A valine on a short loop marks this site on a cystatin domain-containing protein from Bilateria. Around it lie small and nonpolar residues, a nearby leucine-proline loop and several charged side chains. The binder is a helical miniprotein of 64 residues.

Target sequence: MMCGGAKPAEPADKETQDLVDLMKPHYEGKSGENCAEFTAISVSKQVVAGMNFFVKVHTGNEKYVHLRIYRPLPNQGDPSLHSFQQNKNKEDPIGFFD

Starting binder: GLSKKELRRVAKRMAKNSPGKTDDQAYQEYYNVAEENGLSEKEAMEFVAEFVPVLKKERARQAQ

Modelled complex:
């Protein structure tokens, strides 16, 4: 049974990279990390009232983090960084997390 | 595939057939129908935005 309704992961596209770029200062501020790179690798999307993006991000030197980004419905606010997981591996699956 | 006008008509039927589904499940299903009928992700999300009040109204009607 699929909890949350997130789609299977797919390669990140420009839309995803643009969102990830917006989140970089928020991620760095909350985590205390300074990332040499912030490249979206893959994404799993989930429709809610808006869209949740679960994104694998390469931060340089074969290190990865997973971001959960919420983008509201059109005209209902800016995207926000909901949560993240640090110390991920390249092969760790991306999908729903709290 | 369905036209945008037909997708709006389908919204009422999908809302009526949503008892037992969470709001998010209903939004995802409507989004999927829109996308399957050729709408871009942006367009499909605009249709979900229109669907939100339709679902709310139908759930209130069914709760009466």
């Amino acid at each position: 049974m699929m909890c949350g309704g997130a789609k299977p992961a797919e390669p990140a596209d420009k839309e995803t990279q643009d969102l990830v770029d917006l989140m970089k200062p928020h991620y760095e501020g909350k985590s205390g990390e300074n990332c040499a790179e912030f490249t979206a690798i893959s994404v799993s999307k989930q429709v809610v009232a808006g869209m949740n993006f679960f994104v694998k991000v390469h931060t340089g030197n074969e290190k990865y983090v997973h971001l959960r980004i919420y983008r509201p419905l059109p005209n209902q606010g800016d995207p926000s960084l909901h949560s993240f997981q640090q110390n991920k591996n390249k092969e760790d699956p991306i999908g729903f997390f709290d | 595939g369905l036209s945008k006008k037909e997708l709006r008509r389908v919204a009422k039927r999908m809302a009526k057939n949503s008892p037992g589904k969470t709001d998010d499940q209903a939004y995802q299903e409507y989004y999927n129908v829109a996308e399957e009928n050729g709408l871009s992700e942006k367009e499909a999300m605009e249709f979900v935005a229109e669907f939100v009040p339709v679902l709310k109204k139908e759930r209130a009607r069914q709760a009466q």

The binder's second helix lies against target Val47, Val48, Ala49 and Met51, while its third helix reaches Leu73 and Pro74. Each mutant is compared with the parent sequence, meaning the best design up to that point. All structures and binding effects here are computed by a prediction model, not measured in a laboratory.

## Mutant 1: Tyr27Trp

Binder Tyr27, in the second helix, rests on target Val48 and Ala49. What happens when it becomes the larger tryptophan?

Result: Predicted affinity falls sharply. Tryptophan touches the same residues, but binder Asp24 loses contact with target Val48, suggesting that the bulkier ring disturbs the neighboring fit.

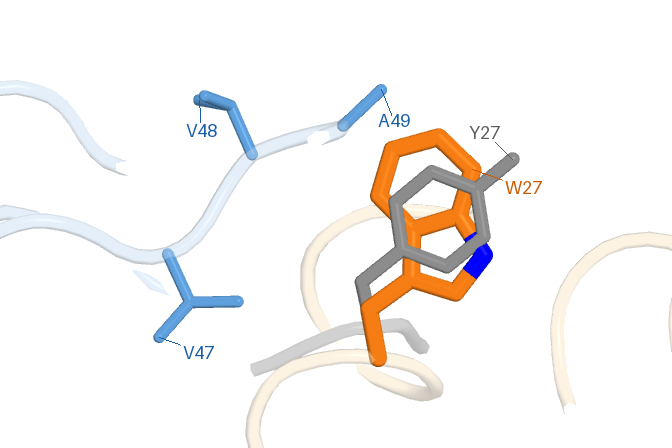
Tyr27Trp, with the old side chain in gray, the new one in orange, and target Val47, Val48 and Ala49 in blue. Only one of the repeated predictions is pictured each time, with dashes for its possible hydrogen bonds; the text counts only contacts that most of the models share.

## Mutant 2: Tyr31Lys and Glu41Met

Binder Tyr31 lies against target Val47 and Met51. Binder Glu41 forms a salt bridge with target Lys45 but sits near the like charges of Glu10, Asp13 and Glu15. How do lysine at 31 and methionine at 41 fare?

Result: The pair is strongly disfavored by the calculation, which finds no reliable binding arrangement. Removing either the aromatic ring or the salt bridge could be responsible.

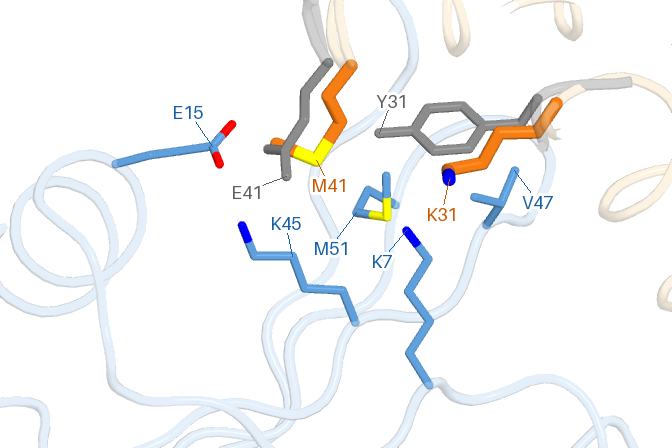
Tyr31Lys and Glu41Met, with target Lys7, Glu15, Lys45, Val47 and Met51.

## Mutant 3: Gln28Tyr

Binder Gln28, in the second helix, touches target Val47 and hydrogen bonds to its backbone. What does tyrosine do here?

Result: It is predicted to weaken binding. The ring still touches Val47, but the hydrogen bond disappears, and the extra bulk apparently offers too little in return.

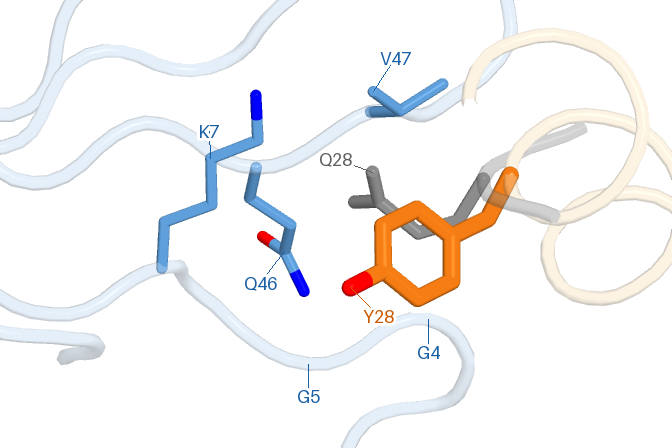
Gln28Tyr beside target Gly5, Gln46 and Val47.

## Mutant 4: Asp24Asn and Gln28Glu

Binder Asp24 rests on target Val48, one helical turn from Gln28 and its hydrogen bond to target Val47. What if position 24 loses a negative charge and position 28 gains one?

Result: Predicted affinity rises, and this mutant becomes the parent sequence. Both residues keep their packing partners, and binder Glu46 now meets target Pro74. The hydrogen bond is gone, so it is evidently dispensable. Neutral asparagine may suit the nonpolar valine better, but neither replacement can be credited alone.

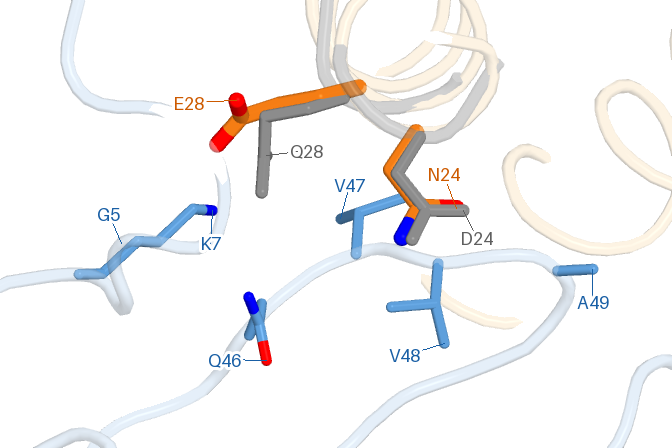
Asp24Asn and Gln28Glu, with target Lys7, Val47 and Val48.

## Mutant 5: Tyr27Met

Binder Tyr27 covers target Val48 and Ala49 with a flat ring. How does flexible methionine compare?

Result: The predicted loss is large. Methionine reaches both residues, so the list of contacts does not explain it. As with tryptophan, shape may matter more than nonpolar character alone.

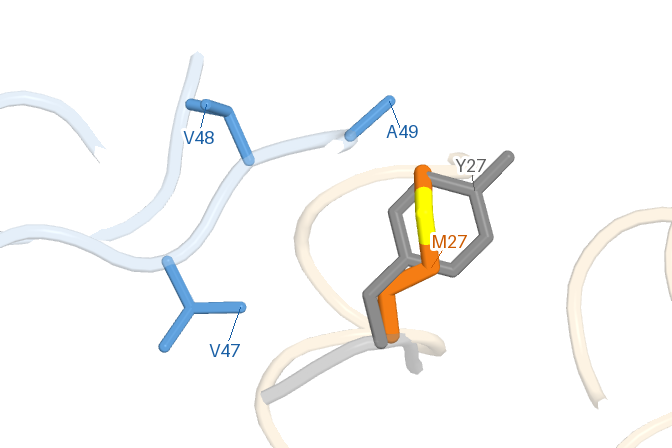
Tyr27Met against target Val47, Val48 and Ala49.

## Mutant 6: Gln25Arg

Binder Gln25, in the second helix, only grazes target Met2. What is the effect of arginine?

Result: Predicted affinity is essentially unchanged, and the parent sequence stays. Arginine finds no lasting partner, as fits a peripheral position. Binder Glu46 leaves target Pro74 at no evident cost.

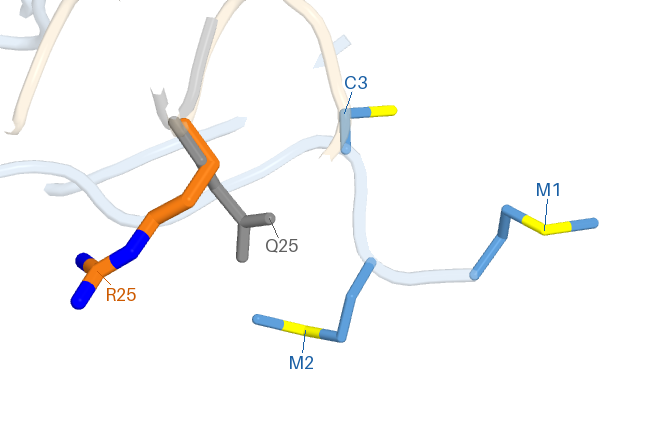
Gln25Arg near target Met1, Met2 and Cys3.

## Mutant 7: Gln25Tyr and Ala49Val

Binder Gln25 brushes target Met2, while binder Ala49, in the third helix, sits against target Leu73. What follows from enlarging them to tyrosine and valine?

Result: The combination is predicted to diminish binding greatly. Tyrosine meets target Cys3, valine touches Leu73 and Pro74, and binder Glu46 loses Pro74. Branched valine may crowd that loop, though tyrosine could share the blame.

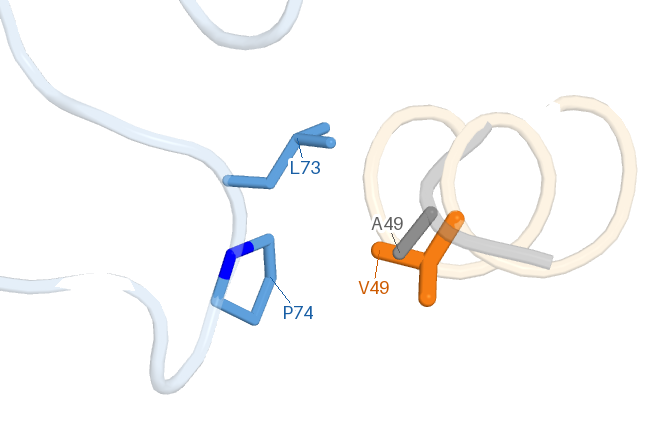
Ala49Val beside target Leu73 and Pro74.

## Mutant 8: Tyr27Phe

Binder Tyr27 contacts target Val48 and Ala49. What happens if only its hydroxyl is removed, leaving phenylalanine?

Result: Predicted affinity falls, though less than with tryptophan or methionine. Phenylalanine keeps target Ala49 but loses Val48. The ring probably supplies much of the fit, with the hydroxyl completing it.

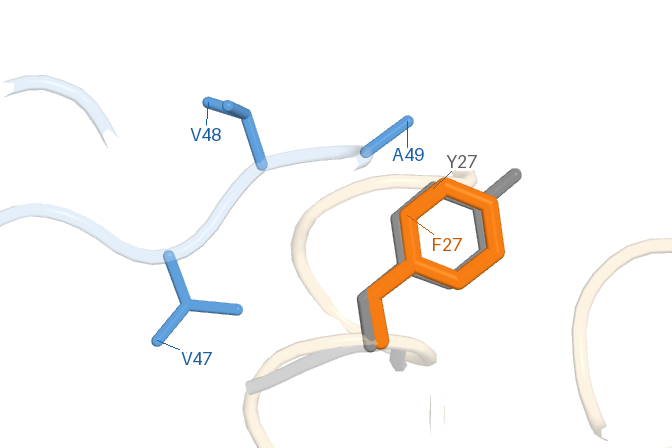
Tyr27Phe with target Val47, Val48 and Ala49.

## Mutant 9: Met45Arg and Ala49Gly

In the third helix, binder Met45 nestles among target Gly50, Met51, Leu73 and Pro74, and binder Ala49 also touches Leu73. How do arginine at 45 and glycine at 49 perform?

Result: There is a large predicted loss, with no dependable model of the complex. Arginine brings charge to a nonpolar patch, while glycine removes a methyl group and tends to loosen helices. Either could contribute.

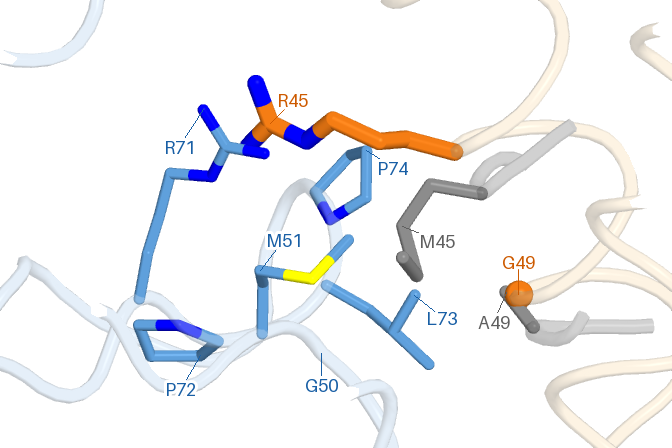
Met45Arg and Ala49Gly, with target Gly50, Met51, Leu73 and Pro74.

## Mutant 10: Glu28Pro

Binder Glu28 leans on target Val47 from within the second helix. What does proline change?

Result: It is predicted to weaken binding severely. Proline touches target Val47 and Val48, and the interface rearranges. Binder Asn24 hydrogen bonds to the backbone of target Ala49, and binder Tyr27 and Glu41 gain target Leu73 and Met51, respectively. However, binder Tyr27, Met45 and Glu46 lose target Val48, Leu73 and Pro74, respectively. Proline probably distorts the helix.

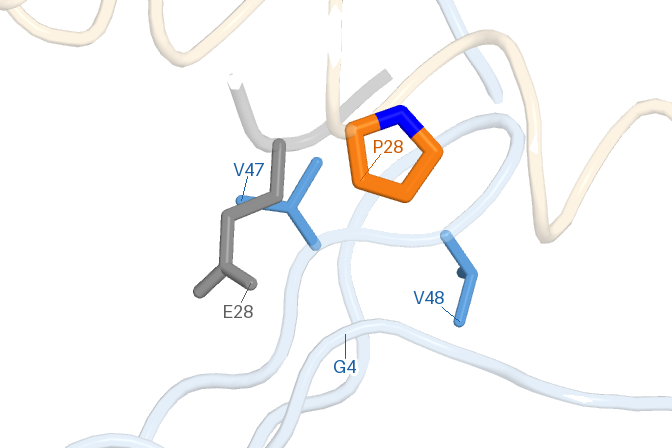
Glu28Pro near target Gly4, Val47 and Val48.

## Mutant 11: Asn24Met and Glu41Lys

Binder Asn24 touches target Val48, and binder Glu41 pairs with target Lys45 near Glu15. What comes of methionine at 24 and lysine at 41?

Result: Predicted affinity falls steeply, and the binder's placement is uncertain. Lysine cannot keep the salt bridge to Lys45, and methionine may be too long for its site. Their effects cannot be separated.

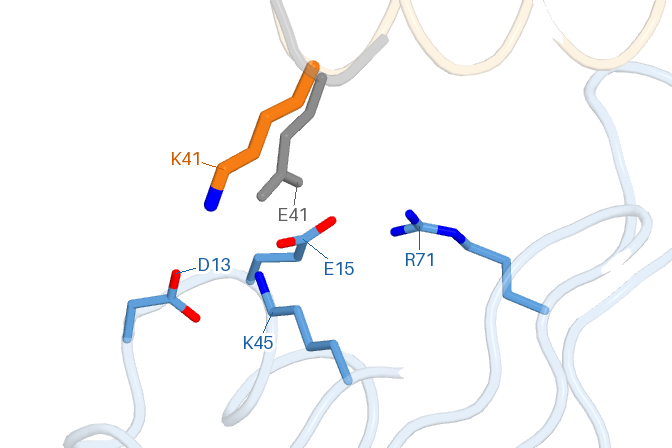
Glu41Lys, laid onto the earlier design's pose, with target Asp13, Glu15, Lys45 and Arg71.

## Mutant 12: Met45Pro and Val52Ile

Binder Met45 contacts target Gly50, Met51, Leu73 and Pro74, whereas binder Val52 scarcely reaches Leu73. How do proline at 45 and isoleucine at 52 affect the complex?

Result: The calculation strongly disfavors them and yields no trustworthy pose. Proline is the likelier cause, since it removes a long side chain and strains helices, but it is not tested alone.

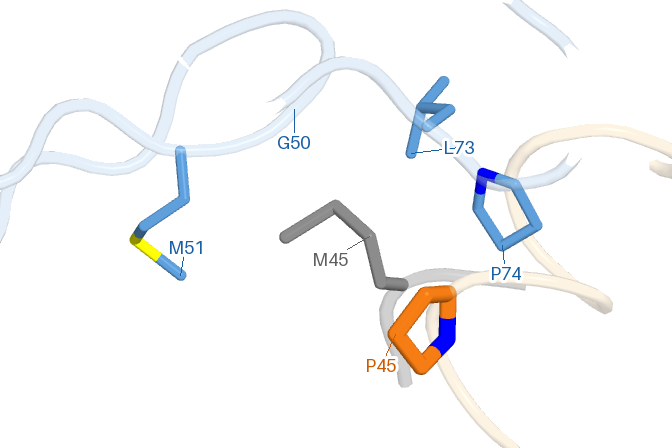
Met45Pro with target Gly50, Met51, Leu73 and Pro74.

## Mutant 13: Asn32Glu

Binder Asn32, in the second helix, makes glancing contact with target Lys7. What does a negatively charged glutamate do there?

Result: It brings a predicted loss. Glutamate forms no stable contact with the target, despite the nearby positive charge. The contacts leave the decline unexplained.

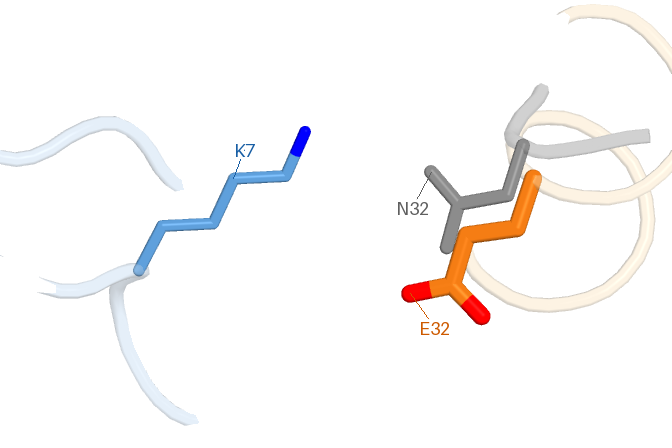
Asn32Glu near target Lys7.

## Mutant 14: Asn24Phe

Binder Asn24 sits against nonpolar target Val48. How does phenylalanine fare in its place?

Result: It is predicted to diminish binding sharply, and no convincing pose emerges. The ring may simply be too large, however well its chemistry matches valine.

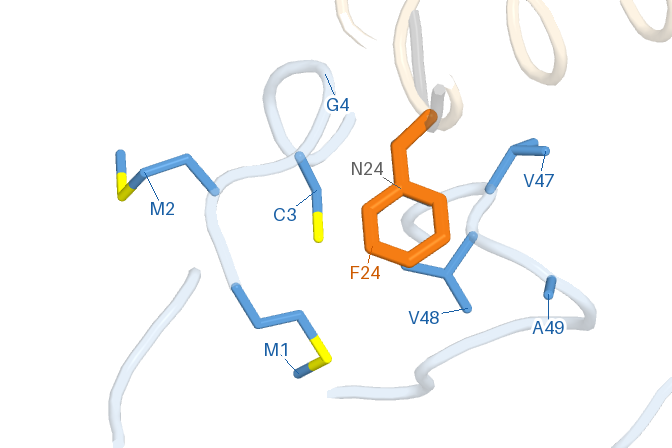
Asn24Phe with target Cys3, Gly4, Val47, Val48 and Ala49.

## Mutant 15: Glu41Asp

Binder Glu41, in the third helix, bridges to target Lys45 while lying near Glu15. What if it is shortened to aspartate?

Result: This is predicted to strengthen binding, and the mutant becomes the parent sequence. Aspartate pairs with target Arg71 instead of Lys45. It remains near Glu15, and binder Met45 loses target Leu73, so the new salt bridge is the likeliest source of the gain.

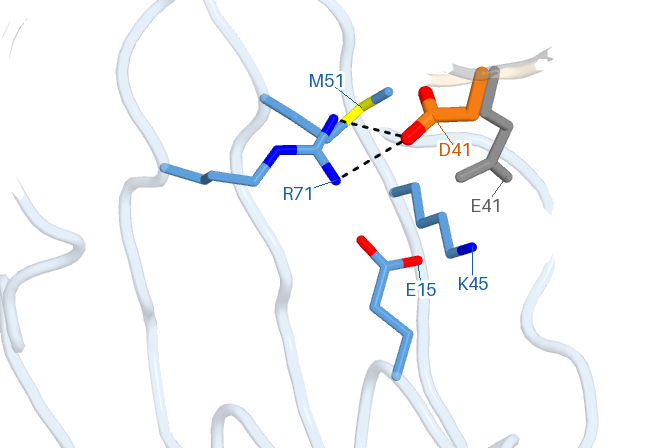
Glu41Asp among target Glu15, Lys45, Met51 and Arg71.

## Mutant 16: Val48Leu

The binder's own Val48, in the third helix, touches target Leu73. What does leucine do at this position?

Result: It is favored by the calculation and joins the parent sequence. Its partner is still Leu73. Leucine's longer reach may make that contact snugger, and it also suits helices better than valine does.

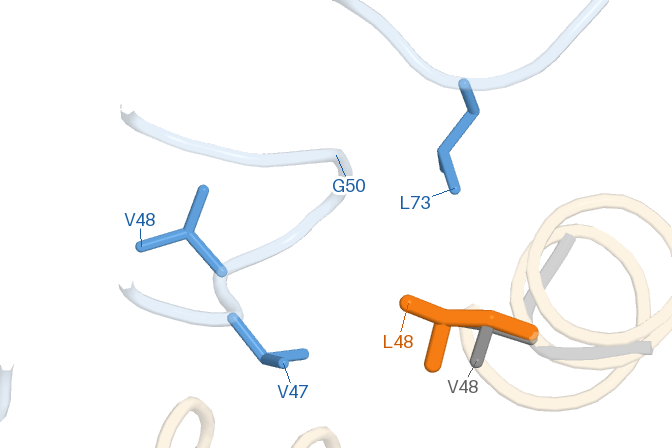
Binder Val48Leu with target Val47, Val48, Gly50 and Leu73.

## Mutant 17: Glu46Trp

Binder Glu46, in the third helix, lies against target Pro74. How does tryptophan compare?

Result: Predicted affinity holds about level, so glutamate stays. Tryptophan touches target Asn75 as well as Pro74, but this contact, probably at the exposed rim, seems to add little.

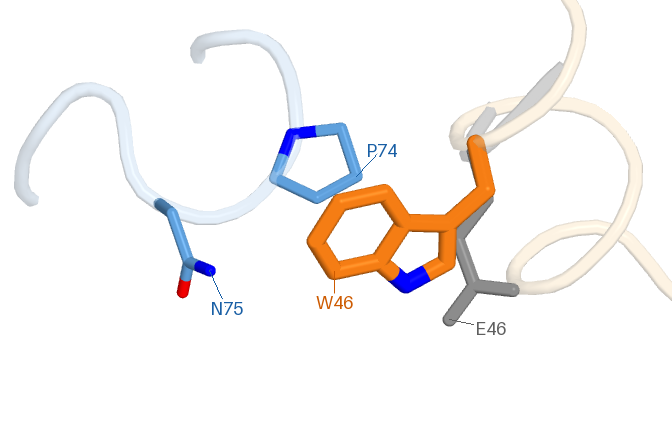
Glu46Trp beside target Pro74 and Asn75.

## Mutant 18: Asn24Gln

Binder Asn24 rests on target Val48. What happens when glutamine extends the same amide by one carbon?

Result: Predicted affinity falls. Glutamine contacts target Gln46 instead of Val48. Together with the phenylalanine result, this suggests that the position suits a short side chain.

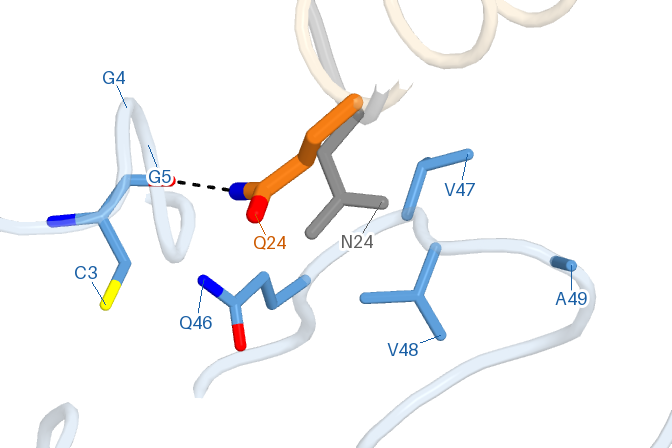
Asn24Gln near target Gln46, Val47 and Val48.

## What this target wants

The best design is mutant 16, carrying Asp24Asn, Gln28Glu, Glu41Asp and Val48Leu. It shows a large predicted gain over the starting binder, and its interface is modelled with confidence.

Final binder: GLSKKELRRVAKRMAKNSPGKTDNQAYEEYYNVAEENGLSDKEAMEFLAEFVPVLKKERARQAQ

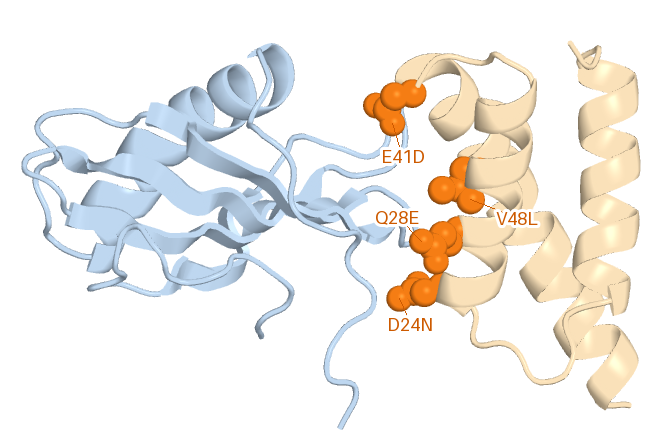
The final complex, with the target in pale blue, the binder in pale orange, and side chains that differ from the start as orange spheres.

On the binder's second helix, the predictions favor tyrosine at 27 over target Val48 and Ala49, with short, neutral asparagine at 24 and glutamate at 28 beside target Val48 and Val47. Binder Tyr31 covers target Val47 and Met51, although its role is never tested alone.

On the third helix, they favor aspartate at 41, paired with target Arg71, and leucine at 48 against target Leu73. Binder Met45, on target Gly50, Met51 and Pro74, and small Ala49, on Leu73, also appear worth keeping, though they are changed only in double mutants. Binder positions 25 and 46 each tolerate a very different residue without predicted benefit.

The predictions argue against longer side chains at binder position 24, tryptophan, methionine or phenylalanine at 27, tyrosine at 28, glutamate at 32 and proline within the contact helices. More tentatively, they discourage removing the negative charge at 41. Overall, they favor small adjustments of length and charge over added bulk.